# Antibody variants against CopR

The target was the bacterial transcriptional activator protein CopR.

Target sequence: MLQPREFRLLEYLMRNAGQVVTRTMLLEKVWDYHFDPQTNVIDVHISRLRSKIDKGFERPLLHTIRGAGYMIRDGLR

Starting antibody Fv, numbered sequentially along each chain: VH: EVQLVESGGGLVQPGRSLRLSCTASGFTFTNYLMSWVRQAPGKGLEWVAEIQIKRQSYHTEYAESVKGRFTISRDDSKSIVYLQMNSLRTEDTALYYCTRDGNYYEGYEYMQDGGTDVWGKGTTVTVSS VL: DIQMTQSPSSVSASVGDRVTITCRASQSIVIDLNWYQQKPGKAPKLLIYAASLLESGVPSRFSGSGSGTDFTLTISSLQPEDFASYFCQQWHGYGVTFGGGTKVEME

Backbone model:
């Protein structure tokens, strides 16, 4: 169900669970970009990933923290 | 223009009931968990109850101090949150705030955004003989 | 329930002083902690969300730090308008818990 980029995105977020992951970190580590392409590619992939991992759960695992980035966390807490 | 307006407070005797209402406007009500928080005179803040959005099956949680006596509900068509308070005690005397916390849902997206934290002015409940 | 232990309960301070307020959670709340300021007769006002992020319009003399169980609010140089009560709030589990509050008073 996950596309390759979505899987890498999830893997990186999970590896950093409980920590805020910035757009710059995602560009560098998931897209291997060392520049800001000024596109919404991250937002699109986050939205796709969110629809696949958080659909049907009471508490979402993937949080967006406005002005900072994204964080995945233990859904049991 | 985001507003939360509480009503229904008053003076009642112990053992009686009151129903508080909170009318919400200026935002997409159905995207937000809604809560009641109270503050006794000269005391700190005490969370009372919360109710989730429809996608979360309107799940409710209560503080232990009110569990079994208070019931939170919401009417999404009217954008109103209710707090039914039964078997009132003198220790329930407080200013009751309706709150919209700074976290919200947009589709499957869950956002932490402090700018969406909103409190009403509160409605006073006095439980006294 | 996640209990929040806030200290001190009060502090007497002068304009220009550095004020530090702490909250300790009974279990990890990651960064699910807010700090509120409340003046008499007013609803609480959000200062800090996600443990360390400043709400828009809040002066930079306010800062928050911590993750997990131990959190700190710091006012680097107290101003006259900062004499108020302060509360931490966790929202990690089901329900919400506030700390007991800290009243910052003029000496």
């Amino acid at each position: 169900m996950l596309q390759p980029r979505e899987f890498r995105l999830l893997e990186y977020l999970m590896r950093n669970a409980g920590q805020v992951v910035t757009r710059t970190m995602l560009l560098e580590k998931v897209w291997d970009y060392h520049f800001d392409p000024q596109t919404n590619v991250i937002d699109v992939h986050i939205s796709r990933l969110r629809s696949k991992i958080d659909k049907g759960f009471e508490r979402p695992l993937l949080h967006t923290i406005r002005g900072a980035g994204y964080m995945i966390r233990d859904g049991l807490r | 223009e985001v507003q939360l307006v509480e009503s229904g407070g008053g003076l009642v005797q112990p053992g009686r009931s009151l129903r508080l209402s909170c009318t919400a406007s200026g935002f997409t009500f159905t995207n937000y968990l809604m809560s009641w928080v109270r503050q006794a005179p000269g005391k700190g803040l005490e969370w009372v109850a919360e109710i989730q959005i429809k996608r979360q099956s309107y799940h409710t949680e209560y503080a232990e101090s009110v569990k079994g006596r208070f019931t939170i509900s919401r009417d999404d068509s009217k954008s109103i949150v209710y707090l039914q308070m039964n078997s009132l005690r003198t220790e329930d005397t407080a200013l009751y705030y309706c709150t919209r916390d700074g976290n919200y849902y947009e589709g499957y997206e869950y956002m932490q955004d402090g700018g969406t934290d909103v409190w009403g002015k509160g409605t006073t409940v006095t439980v006294s003989s | 329930d996640i209990q929040m232990t806030q200290s001190p309960s009060s502090v007497s301070a002068s304009v220009g002083d550095r004020v530090t307020i702490t909250c300790r959670a009974s279990q990890s709340i990651v960064i699910d902690l807010n700090w509120y300021q409340q003046k008499p007769g007013k609803a609480p006002k959000l200062l800090i969300y996600a443990a360390s992020l400043l709400e828009s319009g809040v002066p930079s003399r306010f800062s928050g730090s911590g993750s997990g169980t131990d959190f700190t609010l710091t006012i680097s140089s107290l101003q006259p308008e900062d004499f108020a009560s302060y509360f931490c709030q966790q929202w990690h589990g089901y329900g919400v818990t506030f700390g007991g509050g800290t009243k910052v008073e003029m000496e």

All structures and binding outcomes described here were predicted by computer rather than measured.

## Contacts around target E58, R59 and H63

The first trial changed light-chain H to E at position 92 and Y to E at position 94, and the variant was expected to fall short of the starting design in binding. In CDR-L3, H92 had hydrogen-bonded to target R73, and Y94 had rested against target R59. Although glutamate can pair with arginine, the variant could not be placed reliably on the target. The starting sequence remained the working design.

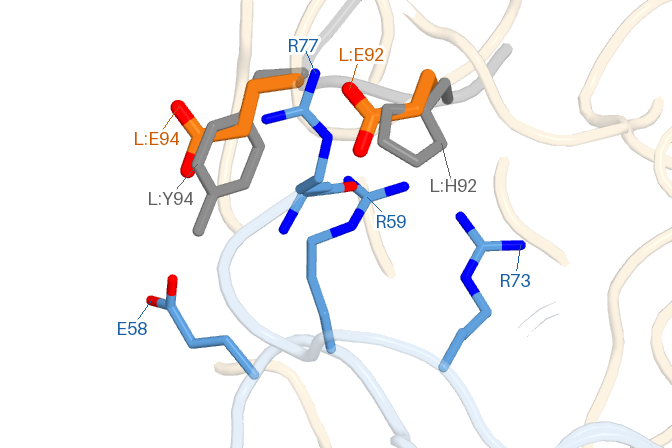
Light-chain H to E at position 92 and Y to E at position 94, overlaid on the earlier pose, with old side chains gray, new ones orange and target residues, including R59 and R73, blue. These views use one predicted model apiece and draw its polar contacts as dashes; the discussion ignores those that don't recur across predictions.

With heavy-chain Q to Y at position 112, predicted engagement remained steady. This CDR-H3 residue kept its hydrogen bonds and its contact with target I65, adding packing against target H63 and R73 and a hydrogen bond to R73. Light-chain Y94 lost contact with target R59, possibly offsetting these gains. The edit was set aside.

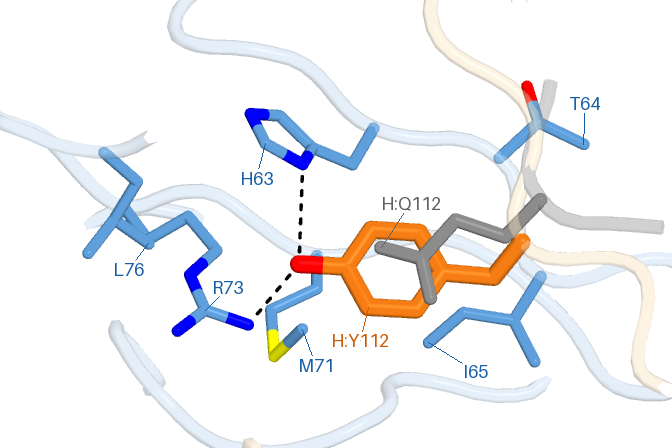
Heavy-chain Q to Y at position 112, with target H63, I65 and R73.

Changing heavy-chain Q to R at position 56 was predicted to tighten binding. In CDR-H2, the arginine retained a hydrogen bond to the backbone of target E58 but not the packing against it, while heavy-chain Q112 lost its backbone bond to target R66. These contacts did not explain the gain. R56 entered the working design.

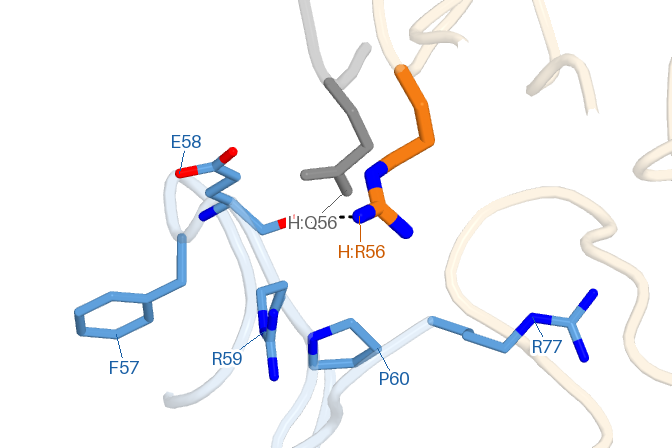
Heavy-chain Q to R at position 56, with target E58 and R59.

## The target strand and R66

Against the working design, heavy-chain Y to T at position 110 with light-chain Y to L at position 49 lost heavily on predicted binding. Y110, in CDR-H3, had lain against target R50, P60 and H63 and hydrogen-bonded to R50 and D54. Framework Y49 had bonded to the backbone of target R66. Both rings were removed, and no dependable complex emerged. Neither edit was kept.

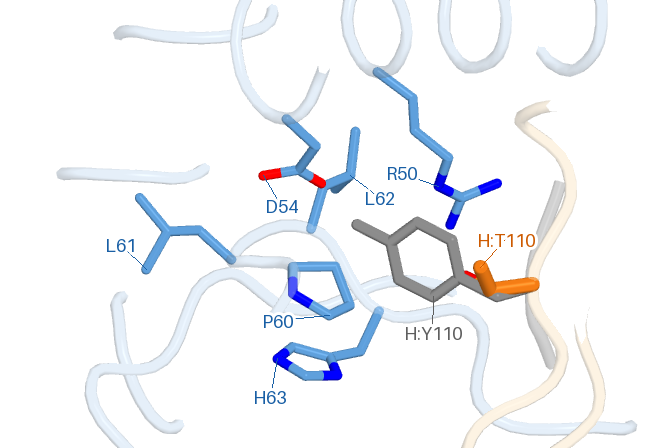
Heavy-chain Y to T at position 110, with target R50, D54, P60 and H63.

Given heavy-chain Y to H at position 110 and light-chain G to L at position 93, the variant was expected to bind less well, and was dropped. Histidine may have covered target P60 and H63 less fully than tyrosine, or leucine may have strained CDR-L3 where glycine had grazed target L76 and R77. The modelled pose was too uncertain to tell.

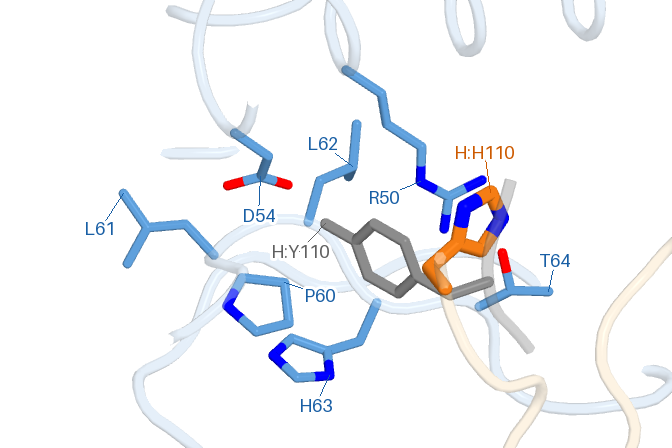
Heavy-chain Y to H at position 110, with target P60, H63 and T64.

With heavy-chain D to W at position 113 and light-chain Y to Q at position 49, predicted engagement faded. Both original residues had held target R66, D113 through a salt bridge that tryptophan cannot form. That loss was a plausible cause, though no reliable structure supported it. The working design stood.

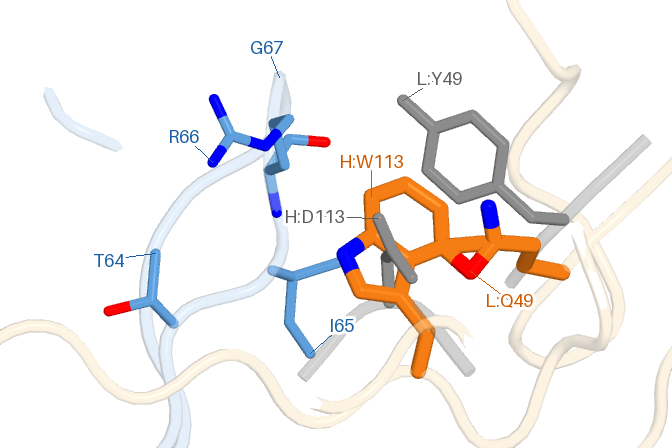
Heavy-chain D to W at position 113 and light-chain Y to Q at position 49, with target R66.

The variant combining heavy-chain Y to H at position 104 and Q to Y at position 112 was predicted to bind more tightly, and became the working design. H104 brushed target R66, whereas Y104 had made no lasting contact. Y112 gave up a hydrogen bond to target H63 but extended its packing to target M71 and R73. Elsewhere, heavy-chain E106 gained a salt bridge to target R66, and heavy-chain R56 and S57 gained hydrogen bonds to target G75 and E58, respectively. Since Y112 alone had tied in an earlier background, the gain may have depended on H104 or on the combination.

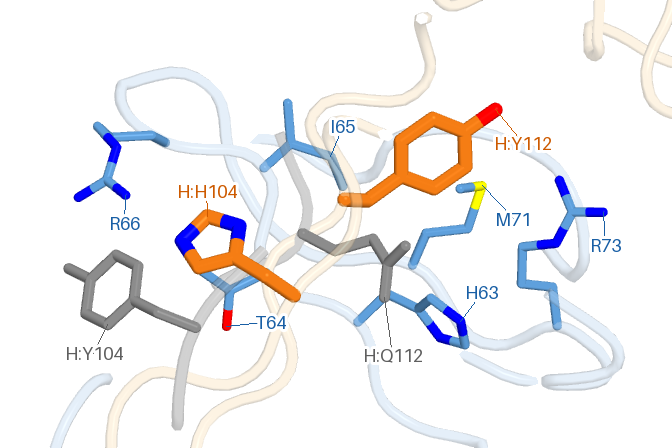
Heavy-chain Y to H at position 104 and Q to Y at position 112, with target H63, R66, M71 and R73.

## The surface around target P60, I65 and M71

Heavy-chain E to W at position 106 with light-chain I to M at position 31 lost by a wide margin on predicted binding. In CDR-L1, M31 turned glancing contacts into packing against target V20, I65 and M71, but W106 found no stable partner. Losing the salt bridge to target R66 may have outweighed the added packing. Both edits were discarded.

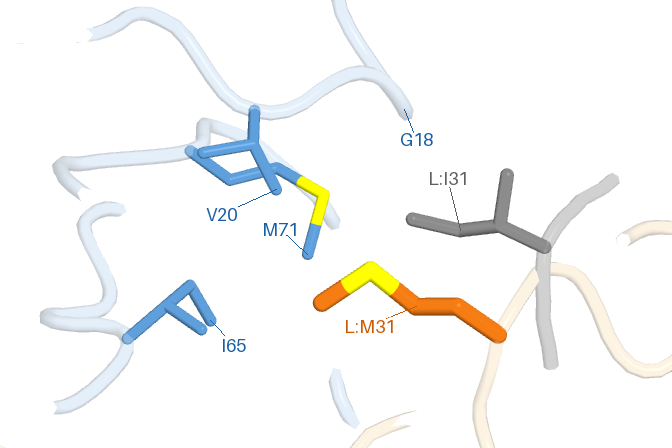
Light-chain I to M at position 31, with target V20, I65 and M71.

Given heavy-chain Y to F at position 112, the variant was expected to equal the working design in binding. Phenylalanine preserved the packing against target H63, I65, M71 and R73 and the backbone bond to T64, suggesting that the hydroxyl contributed little. Y112 was retained.

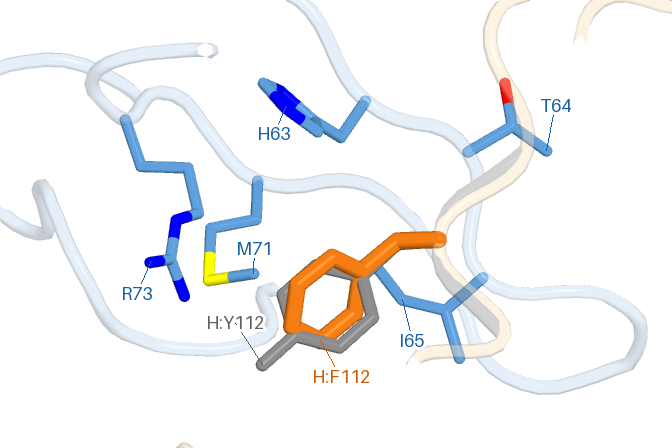
Heavy-chain Y to F at position 112, with target H63, I65, M71 and R73.

With heavy-chain Y to N at position 110 and Y to K at position 112, predicted engagement fell sharply. The tyrosines had together covered the target from P60 and H63 across to M71 and R73. Their replacements lacked rings, and lysine may have been repelled by target R73, although the pose was unresolved. Neither was carried forward.

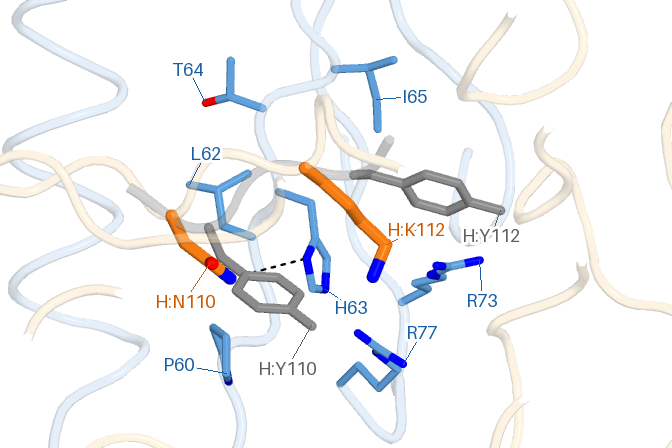
Heavy-chain Y to N at position 110 and Y to K at position 112, with target P60, H63 and R73.

Changing heavy-chain Q to E at position 52 and Y to Q at position 110 was predicted to loosen binding greatly. E52 lost the faint contacts Q52 had made with target L76 and R77. Q110 still met target P60, but lacked the tyrosine's packing against H63 and its bonds to the backbones of T64 and R77. This again suggested a role for Y110, without isolating it. The pair was rejected.

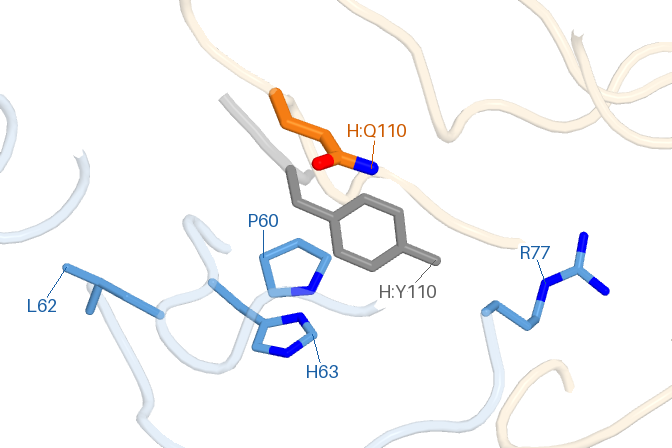
Heavy-chain Y to Q at position 110, with target P60, H63 and R77.

## Target R50 and the C-terminal tail

Against the working design, heavy-chain E to T at position 109 with light-chain G to W at position 93 lost badly on computed binding. E109 had formed a salt bridge with target R50 and a hydrogen bond with T64, and the shorter, neutral threonine scarcely reached either. W93 added packing against target D74 and L76, but its bulk may also have disturbed the tail. Neither edit was adopted.

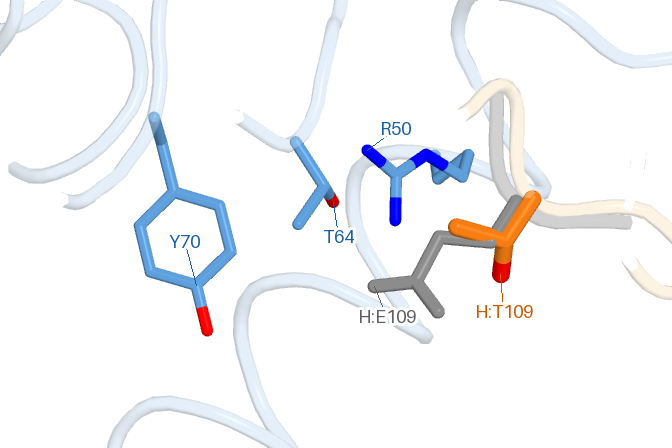
Heavy-chain E to T at position 109, with target R50 and T64.

Given heavy-chain N to Q at position 103 and E to D at position 106, expected binding fell far short of the working design, which stayed unchanged. Position 103 only skimmed target R77 before and after. D106 kept the negative charge but lost the salt bridge to target R66, suggesting that aspartate was too short. Heavy-chain R56 also lost its packing against target E58 and R59.

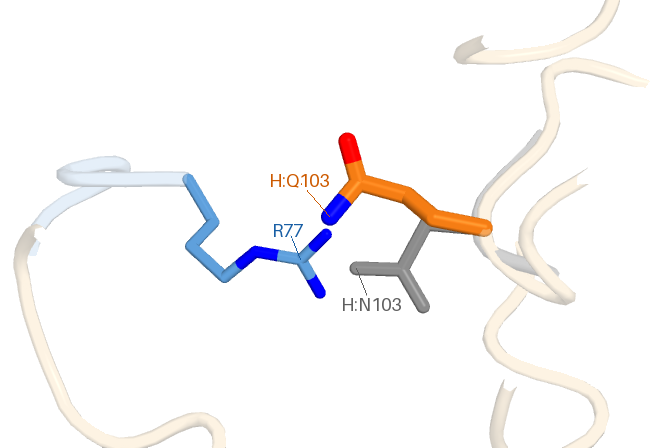
Heavy-chain N to Q at position 103, with target R77.

With heavy-chain Y to W at position 108 and light-chain V to R at position 30, predicted engagement intensified. The local contacts did not explain this: W108, like Y108, hardly met target R50, and R30 only grazed target A17 and G18, whereas V30 had packed against G18. The benefit may have been indirect, since heavy-chain Q52 and N103 gained hydrogen bonds to the backbones of target L76 and R77, respectively. Both edits joined the working design.

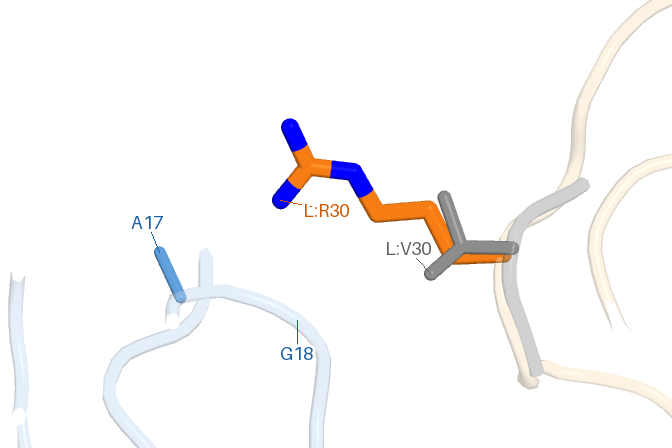
Light-chain V to R at position 30, with target A17 and G18.

Changing heavy-chain Y to W at position 112 was predicted to make binding much weaker. Tryptophan touched the same target residues as tyrosine, but heavy-chain Q52 and N103 lost their bonds to the tail. The larger ring may have shifted the surrounding interface. Y112 stayed.

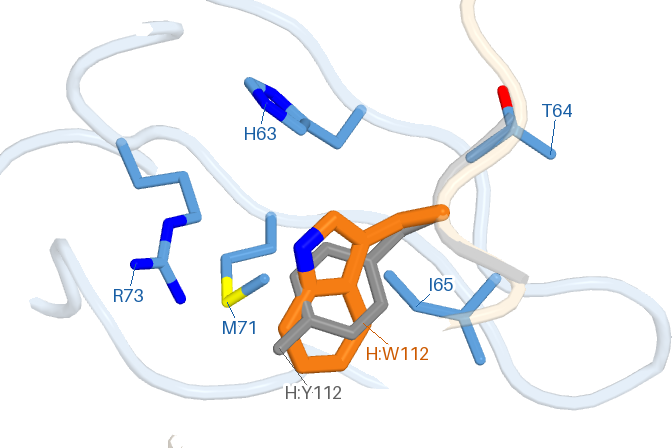
Heavy-chain Y to W at position 112, with target H63, I65, M71 and R73.

Heavy-chain M to S at position 111 with light-chain W to H at position 91 lost heavily on predicted binding. M111 had lain against target T64 and R66, whereas the small serine only brushed T64. H91 still met target R77, though with a smaller ring. Either reduction in nonpolar surface could have contributed, and neither edit was kept.

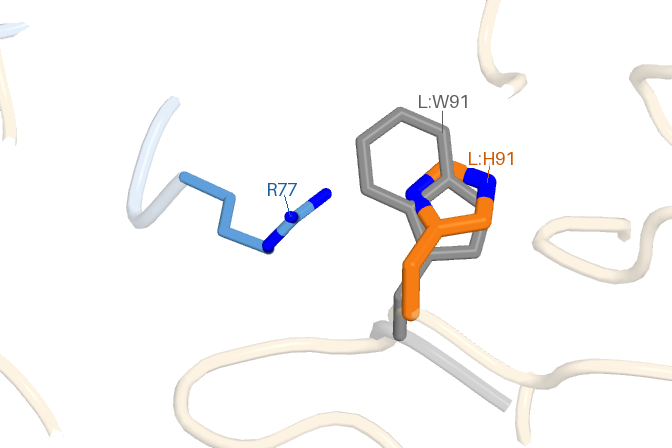
Light-chain W to H at position 91, with target R77.

## The interface as a whole

The best design carried heavy-chain R56, H104, W108 and Y112 with light-chain R30. It was predicted to bind far better than the start, and its interface was modelled with moderate confidence.

Final design: VH: EVQLVESGGGLVQPGRSLRLSCTASGFTFTNYLMSWVRQAPGKGLEWVAEIQIKRRSYHTEYAESVKGRFTISRDDSKSIVYLQMNSLRTEDTALYYCTRDGNHYEGWEYMYDGGTDVWGKGTTVTVSS VL: DIQMTQSPSSVSASVGDRVTITCRASQSIRIDLNWYQQKPGKAPKLLIYAASLLESGVPSRFSGSGSGTDFTLTISSLQPEDFASYFCQQWHGYGVTFGGGTKVEME

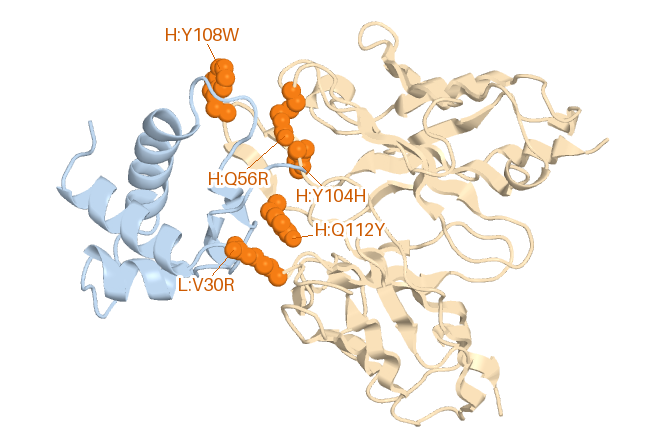
The final complex, with the target pale blue, the binder pale orange and side chains that differ from the start as orange spheres.

The predictions favored a CDR-H3 whose backbone paired with the target strand at T64, with heavy-chain Y110, M111 and Y112 covering the adjacent surface. Position 112 accepted tyrosine or phenylalanine, and glutamine had matched tyrosine in the starting background. Around this core, acidic side chains met target arginines: heavy-chain E106 and D113 at R66, heavy-chain E109 at R50, heavy-chain E50 at R77, and light-chain D32 at R73. Arginine was preferred to glutamine at heavy-chain position 56, while polar heavy-chain Q52 and N103 and aromatic light-chain W91 held the target's tail.

The predictions most directly disfavored tryptophan at heavy-chain position 112. On the less certain evidence of paired edits, they also argued against replacing heavy-chain Y110, shrinking M111, shortening or neutralizing the CDR-H3 acids, and placing glutamates at light-chain positions 92 and 94. Overall, they favored rings that fitted the strand's surface and acids long enough to reach the target's arginines.